# Nanobody designs against a Rhizobium DUF1902 domain-containing protein

Target, the DUF1902 domain-containing protein: MTTIKRYQVEQHTACDGWTNTWTEEEGGETTLQTFSSRAEAMAALTEFLEDLRVAVEAGDMAETYHRADFRVRAVRSRAGVEA

Starting nanobody (numbered sequentially, like the target): QVQLQESGGGLVQPGGSLRLSCAASGRTYSNDITSWFRQAPGKEREFVAVAIWSIDKTFYADSVQGRFTVSRDDAKNTVYLQMNSLKPEDTAVYYCAIKSYGSSSRAKTYWGQGTQVTVSA

The predicted pose of the binder on its target:
């Protein structure tokens, strides 16, 4: 059994600090979302934040979720992790 | 890969109500963004509503603000569009869409096949 390096998007939360709030759901099973490279995680986060900004035409959204409230962090996962 | 199926469309009189459903199957993500669009004959597809579940925010087109409400049932993996005070100009095929930020290097948008809503006396 080996572990492999993966990357996750984390959000700063008041109660729990930096936490991965991004999950995958399939077939009734919920797992934490991870990425195979830092670049993929960063691209996903960047696109998500841009879509949030665009969705708020009046600009209300940008004050609620700032880029600094998110980060990409390396984590260790077991080989053969689902998905 | 998520598959979307809209339902709940039909014929209704002006002032009536309908609730559309968008059932999702396959893999979904907590950071998904769910949208509703509509397209009337001879017109371009028009934004109706968007829900950003990860921050618990919804936004509506001016033409439907105050009449339409988006909600979801997490247990059923289903999103709803409640349409009240319907008008003939709401007549269209309604589509749900999900934009997912999965493990690939780019976001993907998935569309349902649409459900017809007709508002006529």

All structures and binding outcomes were computed, and none was measured.

## I52V+K57N+F59W

The predicted effect of I52V+K57N+F59W on binding was favorable, and this design became the incumbent. In the binder's CDR2, Asn57 packed on target Met61 and hydrogen-bonded to Ala62 and Thr64, where lysine had made no steady contact. Trp59 lay along the target's Asp60–Ala62 loop and bonded to the Gly59 backbone, while position 52 switched from target Leu52 to Phe48. No swap could be credited alone.

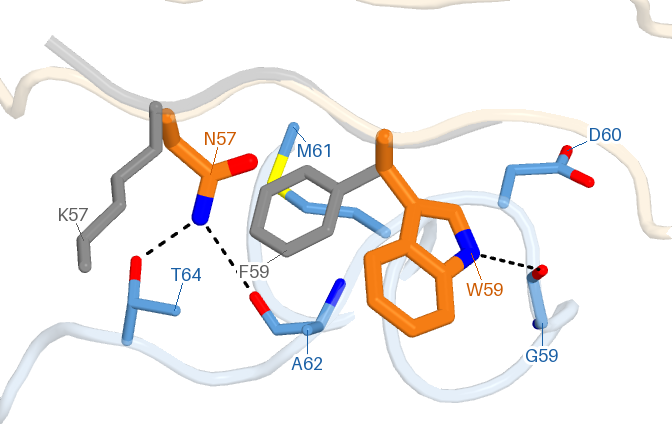
F59W and K57N near target Gly59–Ala62 and Thr64, with the old binder laid onto the new pose (old side chains gray, new orange, target blue). Throughout, dashed lines are the polar contacts of just the one model drawn; the description keeps to bonds found in a majority of the models.

## Y29S+V52I+W59F

Grafting Y29S+V52I+W59F onto the incumbent left its predicted grip about the same, so the incumbent stayed. In CDR1, Ser29 only grazed target Glu24 and Gln33, against which tyrosine had packed. Phe59 kept the loop packing without the hydrogen bond, and Ile52 added target Met61.

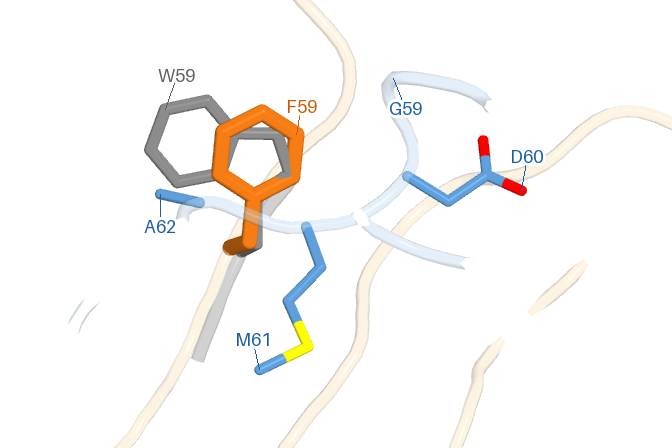
W59F beside target Gly59–Ala62.

## S30D+A107R

Predicted binding after S30D+A107R was much weaker, with no reliable pose. Binder Ser30 had hydrogen-bonded to the backbone of target Thr21 and Thr23, and Ala107 in CDR3 had packed on target Glu47. Either site may have lacked room for a larger, charged residue.

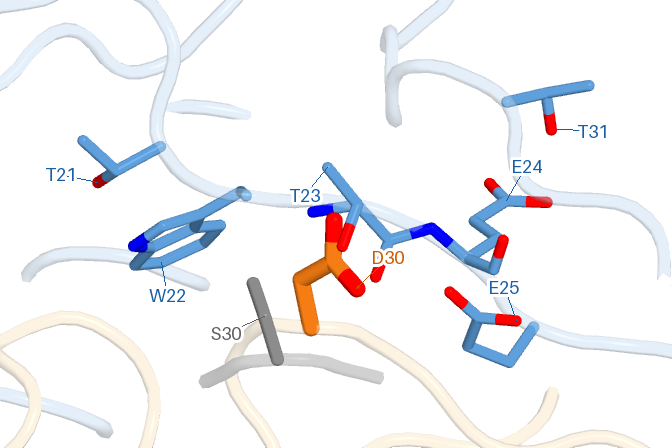
S30D laid onto the incumbent's pose, near target Thr21–Glu25 and Thr31.

## S54A+S103T

With S54A+S103T, the modelled hold was looser. Binder position 54 traded target Thr21 for Phe48, and Thr103 lost the contact serine had made with target Phe35. Either loss may have contributed.

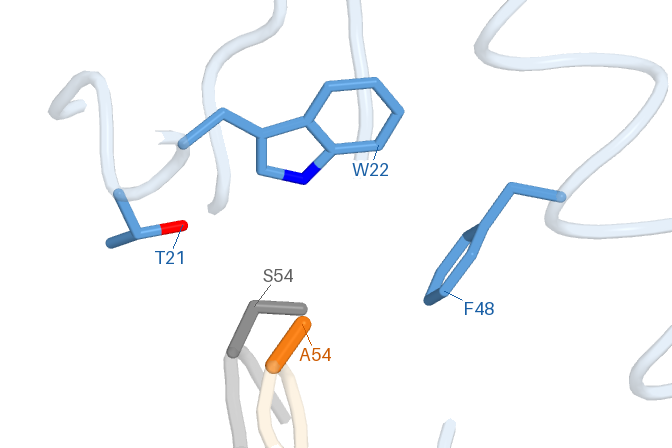
S54A with target Thr21, Trp22 and Phe48.

## I33F+G102S

I33F+G102S had a favorable predicted effect and gave the new incumbent. Binder Ile33 had packed only on target Leu52, whereas phenylalanine covered Phe48, Asp51 and Leu52 along the helix. Ser102, like glycine, made only glancing contact. The aromatic ring was therefore the likelier cause, although it was not tested alone.

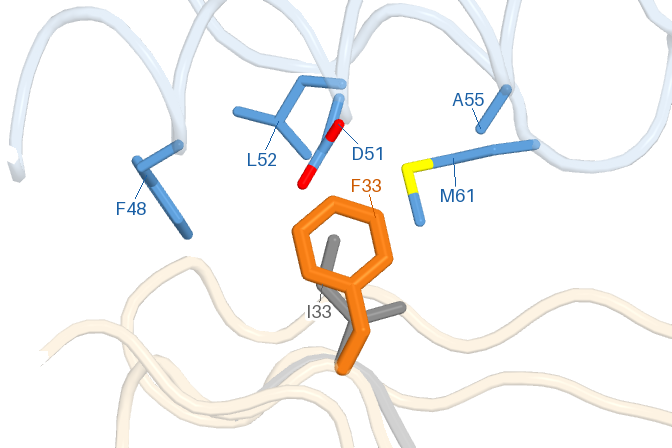
I33F with target Phe48, Asp51, Leu52, Ala55 and Met61.

## S30I+W59R+K99D

Adding S30I+W59R+K99D greatly loosened the predicted grip, and no dependable pose emerged. The swaps removed the binder's Ser30 hydroxyl, the Trp59 ring and Lys99's salt bridge to target Asp51. Aspartate at 99 would probably repel that acidic helix, but the effects could not be separated.

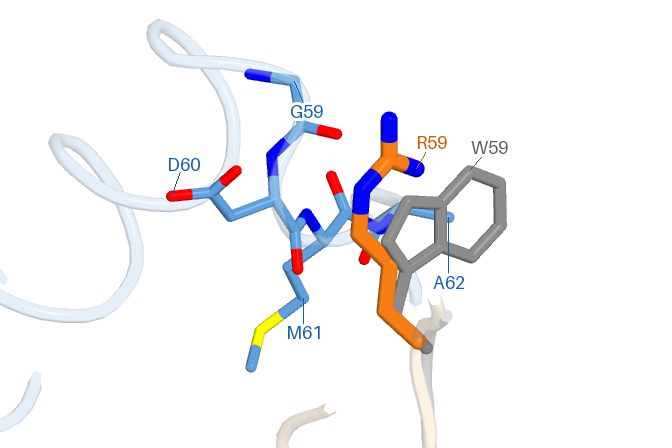
W59R laid onto the incumbent's pose, beside target Gly59–Ala62.

## S30Y+N57M

Binding after S30Y+N57M was predicted to be far weaker. Binder Tyr30 kept the backbone pairing with target Thr23 but lost serine's other hydrogen bonds, which need a small polar side chain. Met57 could not reproduce asparagine's bond to target Thr64.

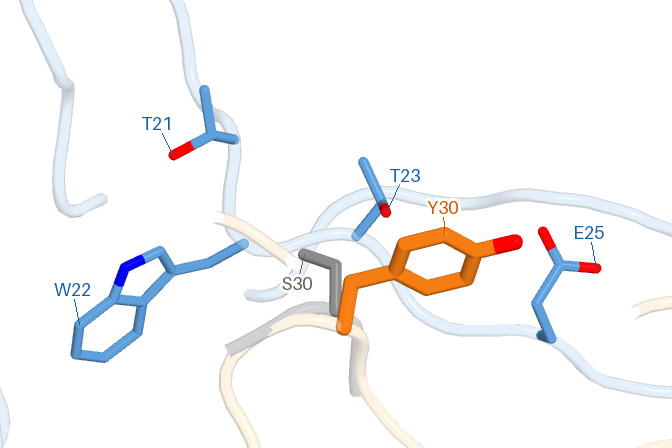
S30Y with target Thr21–Thr23 and Glu25.

## S30T+A107V

Under S30T+A107V, the computed hold was far looser, and the pose could not be placed reliably. Both swaps added a branched side chain to the binder, one facing target Thr23 and the other Glu47. Crowding at either site was plausible.

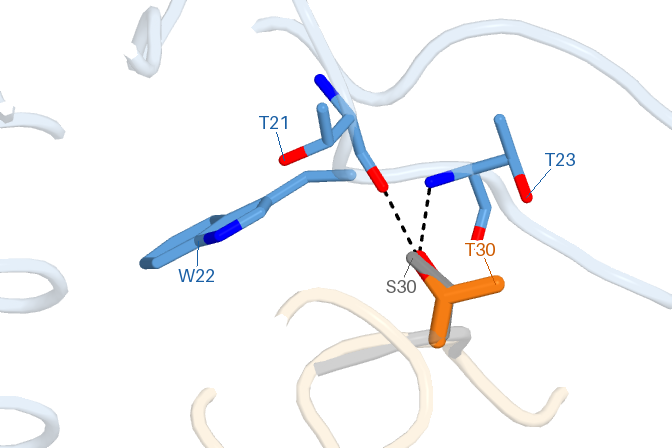
S30T with target Thr21–Thr23.

## V52I+N57K+W59F

The predicted effect of V52I+N57K+W59F was roughly neutral, and the incumbent was retained. Binder Ile52 still packed on target Phe48, Lys57 formed a salt bridge with Glu63, and Phe59 shifted to Leu52, Ala55 and Val56 while keeping Met61. These swaps undid the first design, suggesting that its gain mattered less once Phe33 and Ser102 were present.

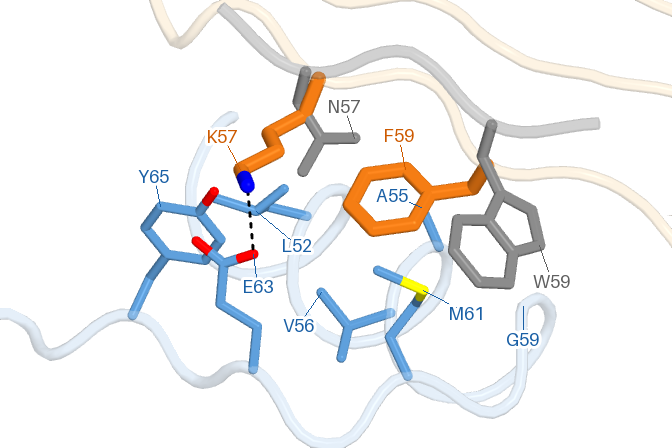
W59F and N57K with target Leu52, Ala55, Val56, Gly59, Met61, Glu63 and Tyr65.

## G26S+Y29F+I55V

Introducing G26S+Y29F+I55V sharply loosened the predicted grip. Binder Ser26 lost glycine's faint contact with target Glu25 and Glu26, Phe29 packed as tyrosine had, and the shorter Val55 exchanged target Phe70 for Phe48. Binder Asn31 also lost its bond to target Gln33. These modest changes did not clearly explain so large a drop.

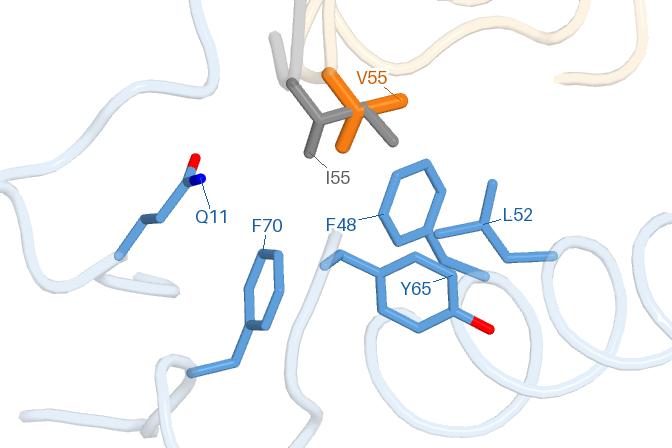
I55V with target Gln11, Phe48, Leu52, Tyr65 and Phe70.

## W53R

Predicted binding after W53R was stronger, and this design became the incumbent. Tryptophan at this CDR2 position had made no steady contact, whereas arginine formed a salt bridge with target Glu25. Charge pairing with the acidic strand probably drove the gain, although binder Ile55 and Asn57 also gained contacts with target Tyr65.

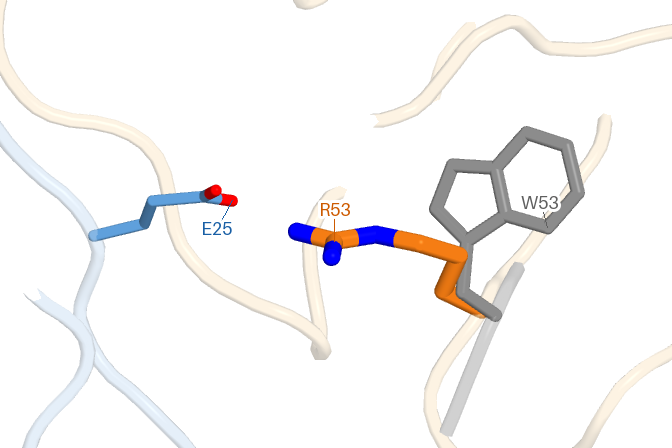
W53R with target Glu25.

## S105N

S105N made the modelled hold neither tighter nor looser and was not kept. Neither residue at this CDR3 position steadily touched the target.

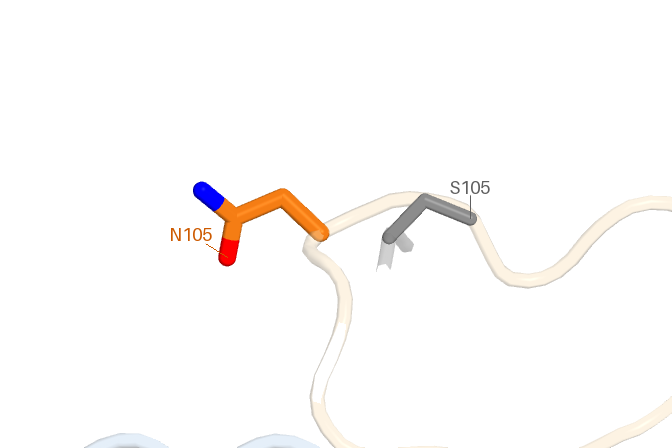
S105N, with no target residue near enough to be drawn.

## N57T

N57T had essentially no predicted effect and was set aside. Binder Asn57 had hydrogen-bonded to target Glu63 and Tyr65, while threonine merely brushed Met61 and Thr64. Those bonds appeared dispensable.

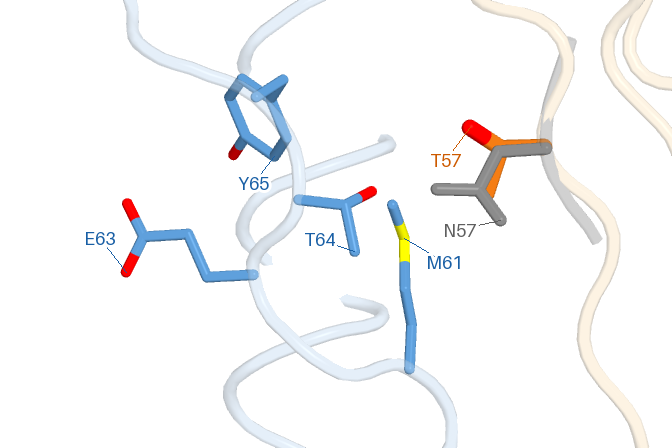
N57T with target Met61 and Glu63–Tyr65.

## V52A+S54Y+A107D

Grafting on V52A+S54Y+A107D greatly weakened the predicted grip. Binder Tyr54 gained hydrogen bonds to target Gln11 and Thr21 and packed on Trp22, Phe48 and Phe70. However, Ala52 lost contact with Phe48, and Asp107 put a negative charge beside target Glu47. Lost packing and repulsion may have outweighed the new contacts.

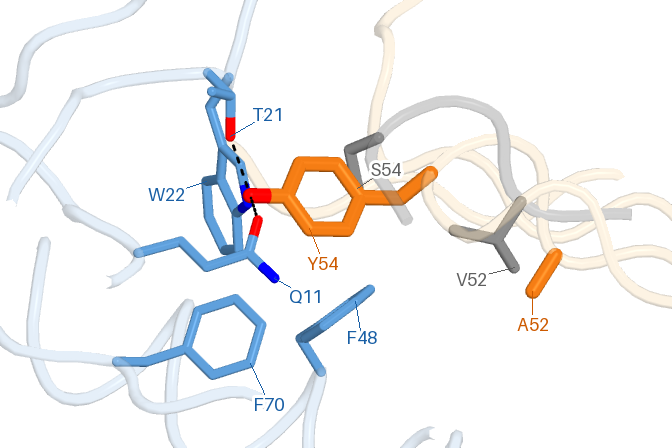
S54Y and V52A with target Gln11, Thr21, Trp22, Phe48 and Phe70.

## Y101R

Computed binding after Y101R was about the same, so tyrosine stayed. Binder Tyr101 had packed on target Trp22, Glu47, Phe48 and Asp51 and hydrogen-bonded to Asp51. Arginine instead packed on Ala44 and took over binder Lys99's salt bridge to Glu47, apparently an even trade. Both kept a backbone bond to target Gln33.

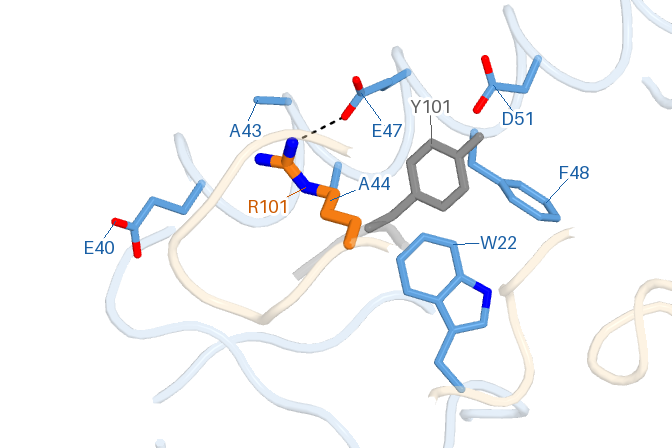
Y101R with target Trp22, Glu40, Ala43, Ala44, Glu47, Phe48 and Asp51.

## S30T+N57R+S102L

With S30T+N57R+S102L, the predicted hold was little changed, and the incumbent stood. Binder Thr30 preserved the bonds to the backbone of target Thr21 and Thr23, Arg57 paired with Glu63, and Leu102 remained peripheral. Threonine's tolerance here pointed to A107V as the likelier problem in S30T+A107V, although the backgrounds differed.

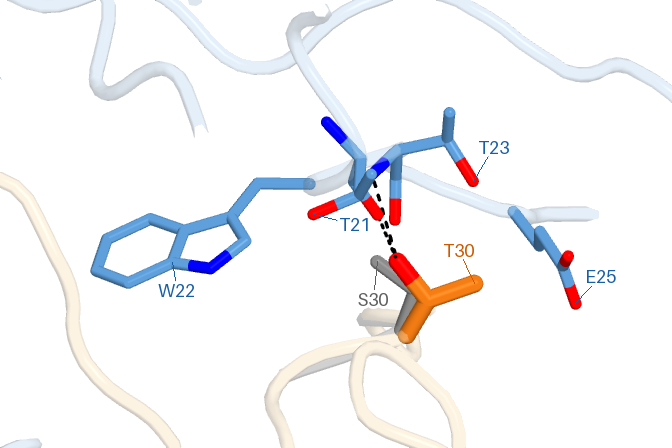
S30T with target Thr21–Thr23 and Glu25.

## Final design

The best design carried I33F+I52V+W53R+K57N+F59W+G102S. It had a confidently modelled interface and was predicted to bind far better than the starting nanobody.

Final sequence: QVQLQESGGGLVQPGGSLRLSCAASGRTYSNDFTSWFRQAPGKEREFVAVAVRSIDNTWYADSVQGRFTVSRDDAKNTVYLQMNSLKPEDTAVYYCAIKSYSSSSRAKTYWGQGTQVTVSA

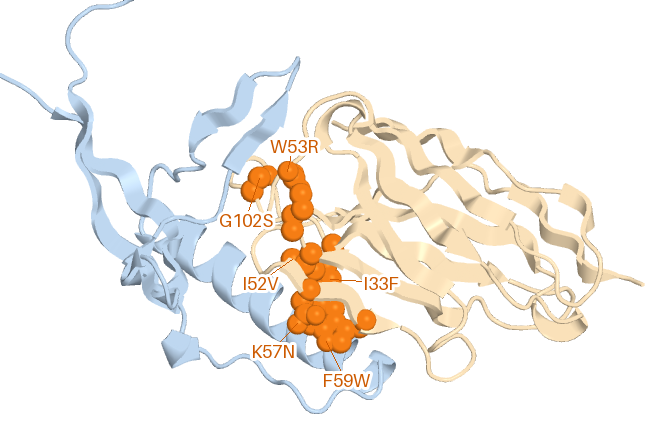
The final complex, with the target pale blue, the binder pale orange and side chains differing from the start as orange spheres.

## What the predictions favored

The target's Thr21–Glu26 stretch favored backbone pairing with binder Thr28 and Ser30, and a small hydroxyl side chain at position 30. Its acidic residues suited positive partners: binder Arg27 for Glu24 and Glu26, and Arg53 for Glu25, the only gain traced to a single swap.

On the target helix, Phe48 and Leu52 favored hydrophobic cover from binder Phe33, Val52 and Ile55, while Glu47 and Asp51 paired with binder Lys99. Binder position 101 accepted tyrosine or arginine, and position 59 either tryptophan or phenylalanine against target Met61. Positions 57, 102 and 105 tolerated variety.

The predictions argued against acidic residues at binder positions 99 and 107, anything larger than alanine at 107, and aspartate, isoleucine or tyrosine at 30. Each of these was tested only alongside other swaps, so these cautions remained inferences.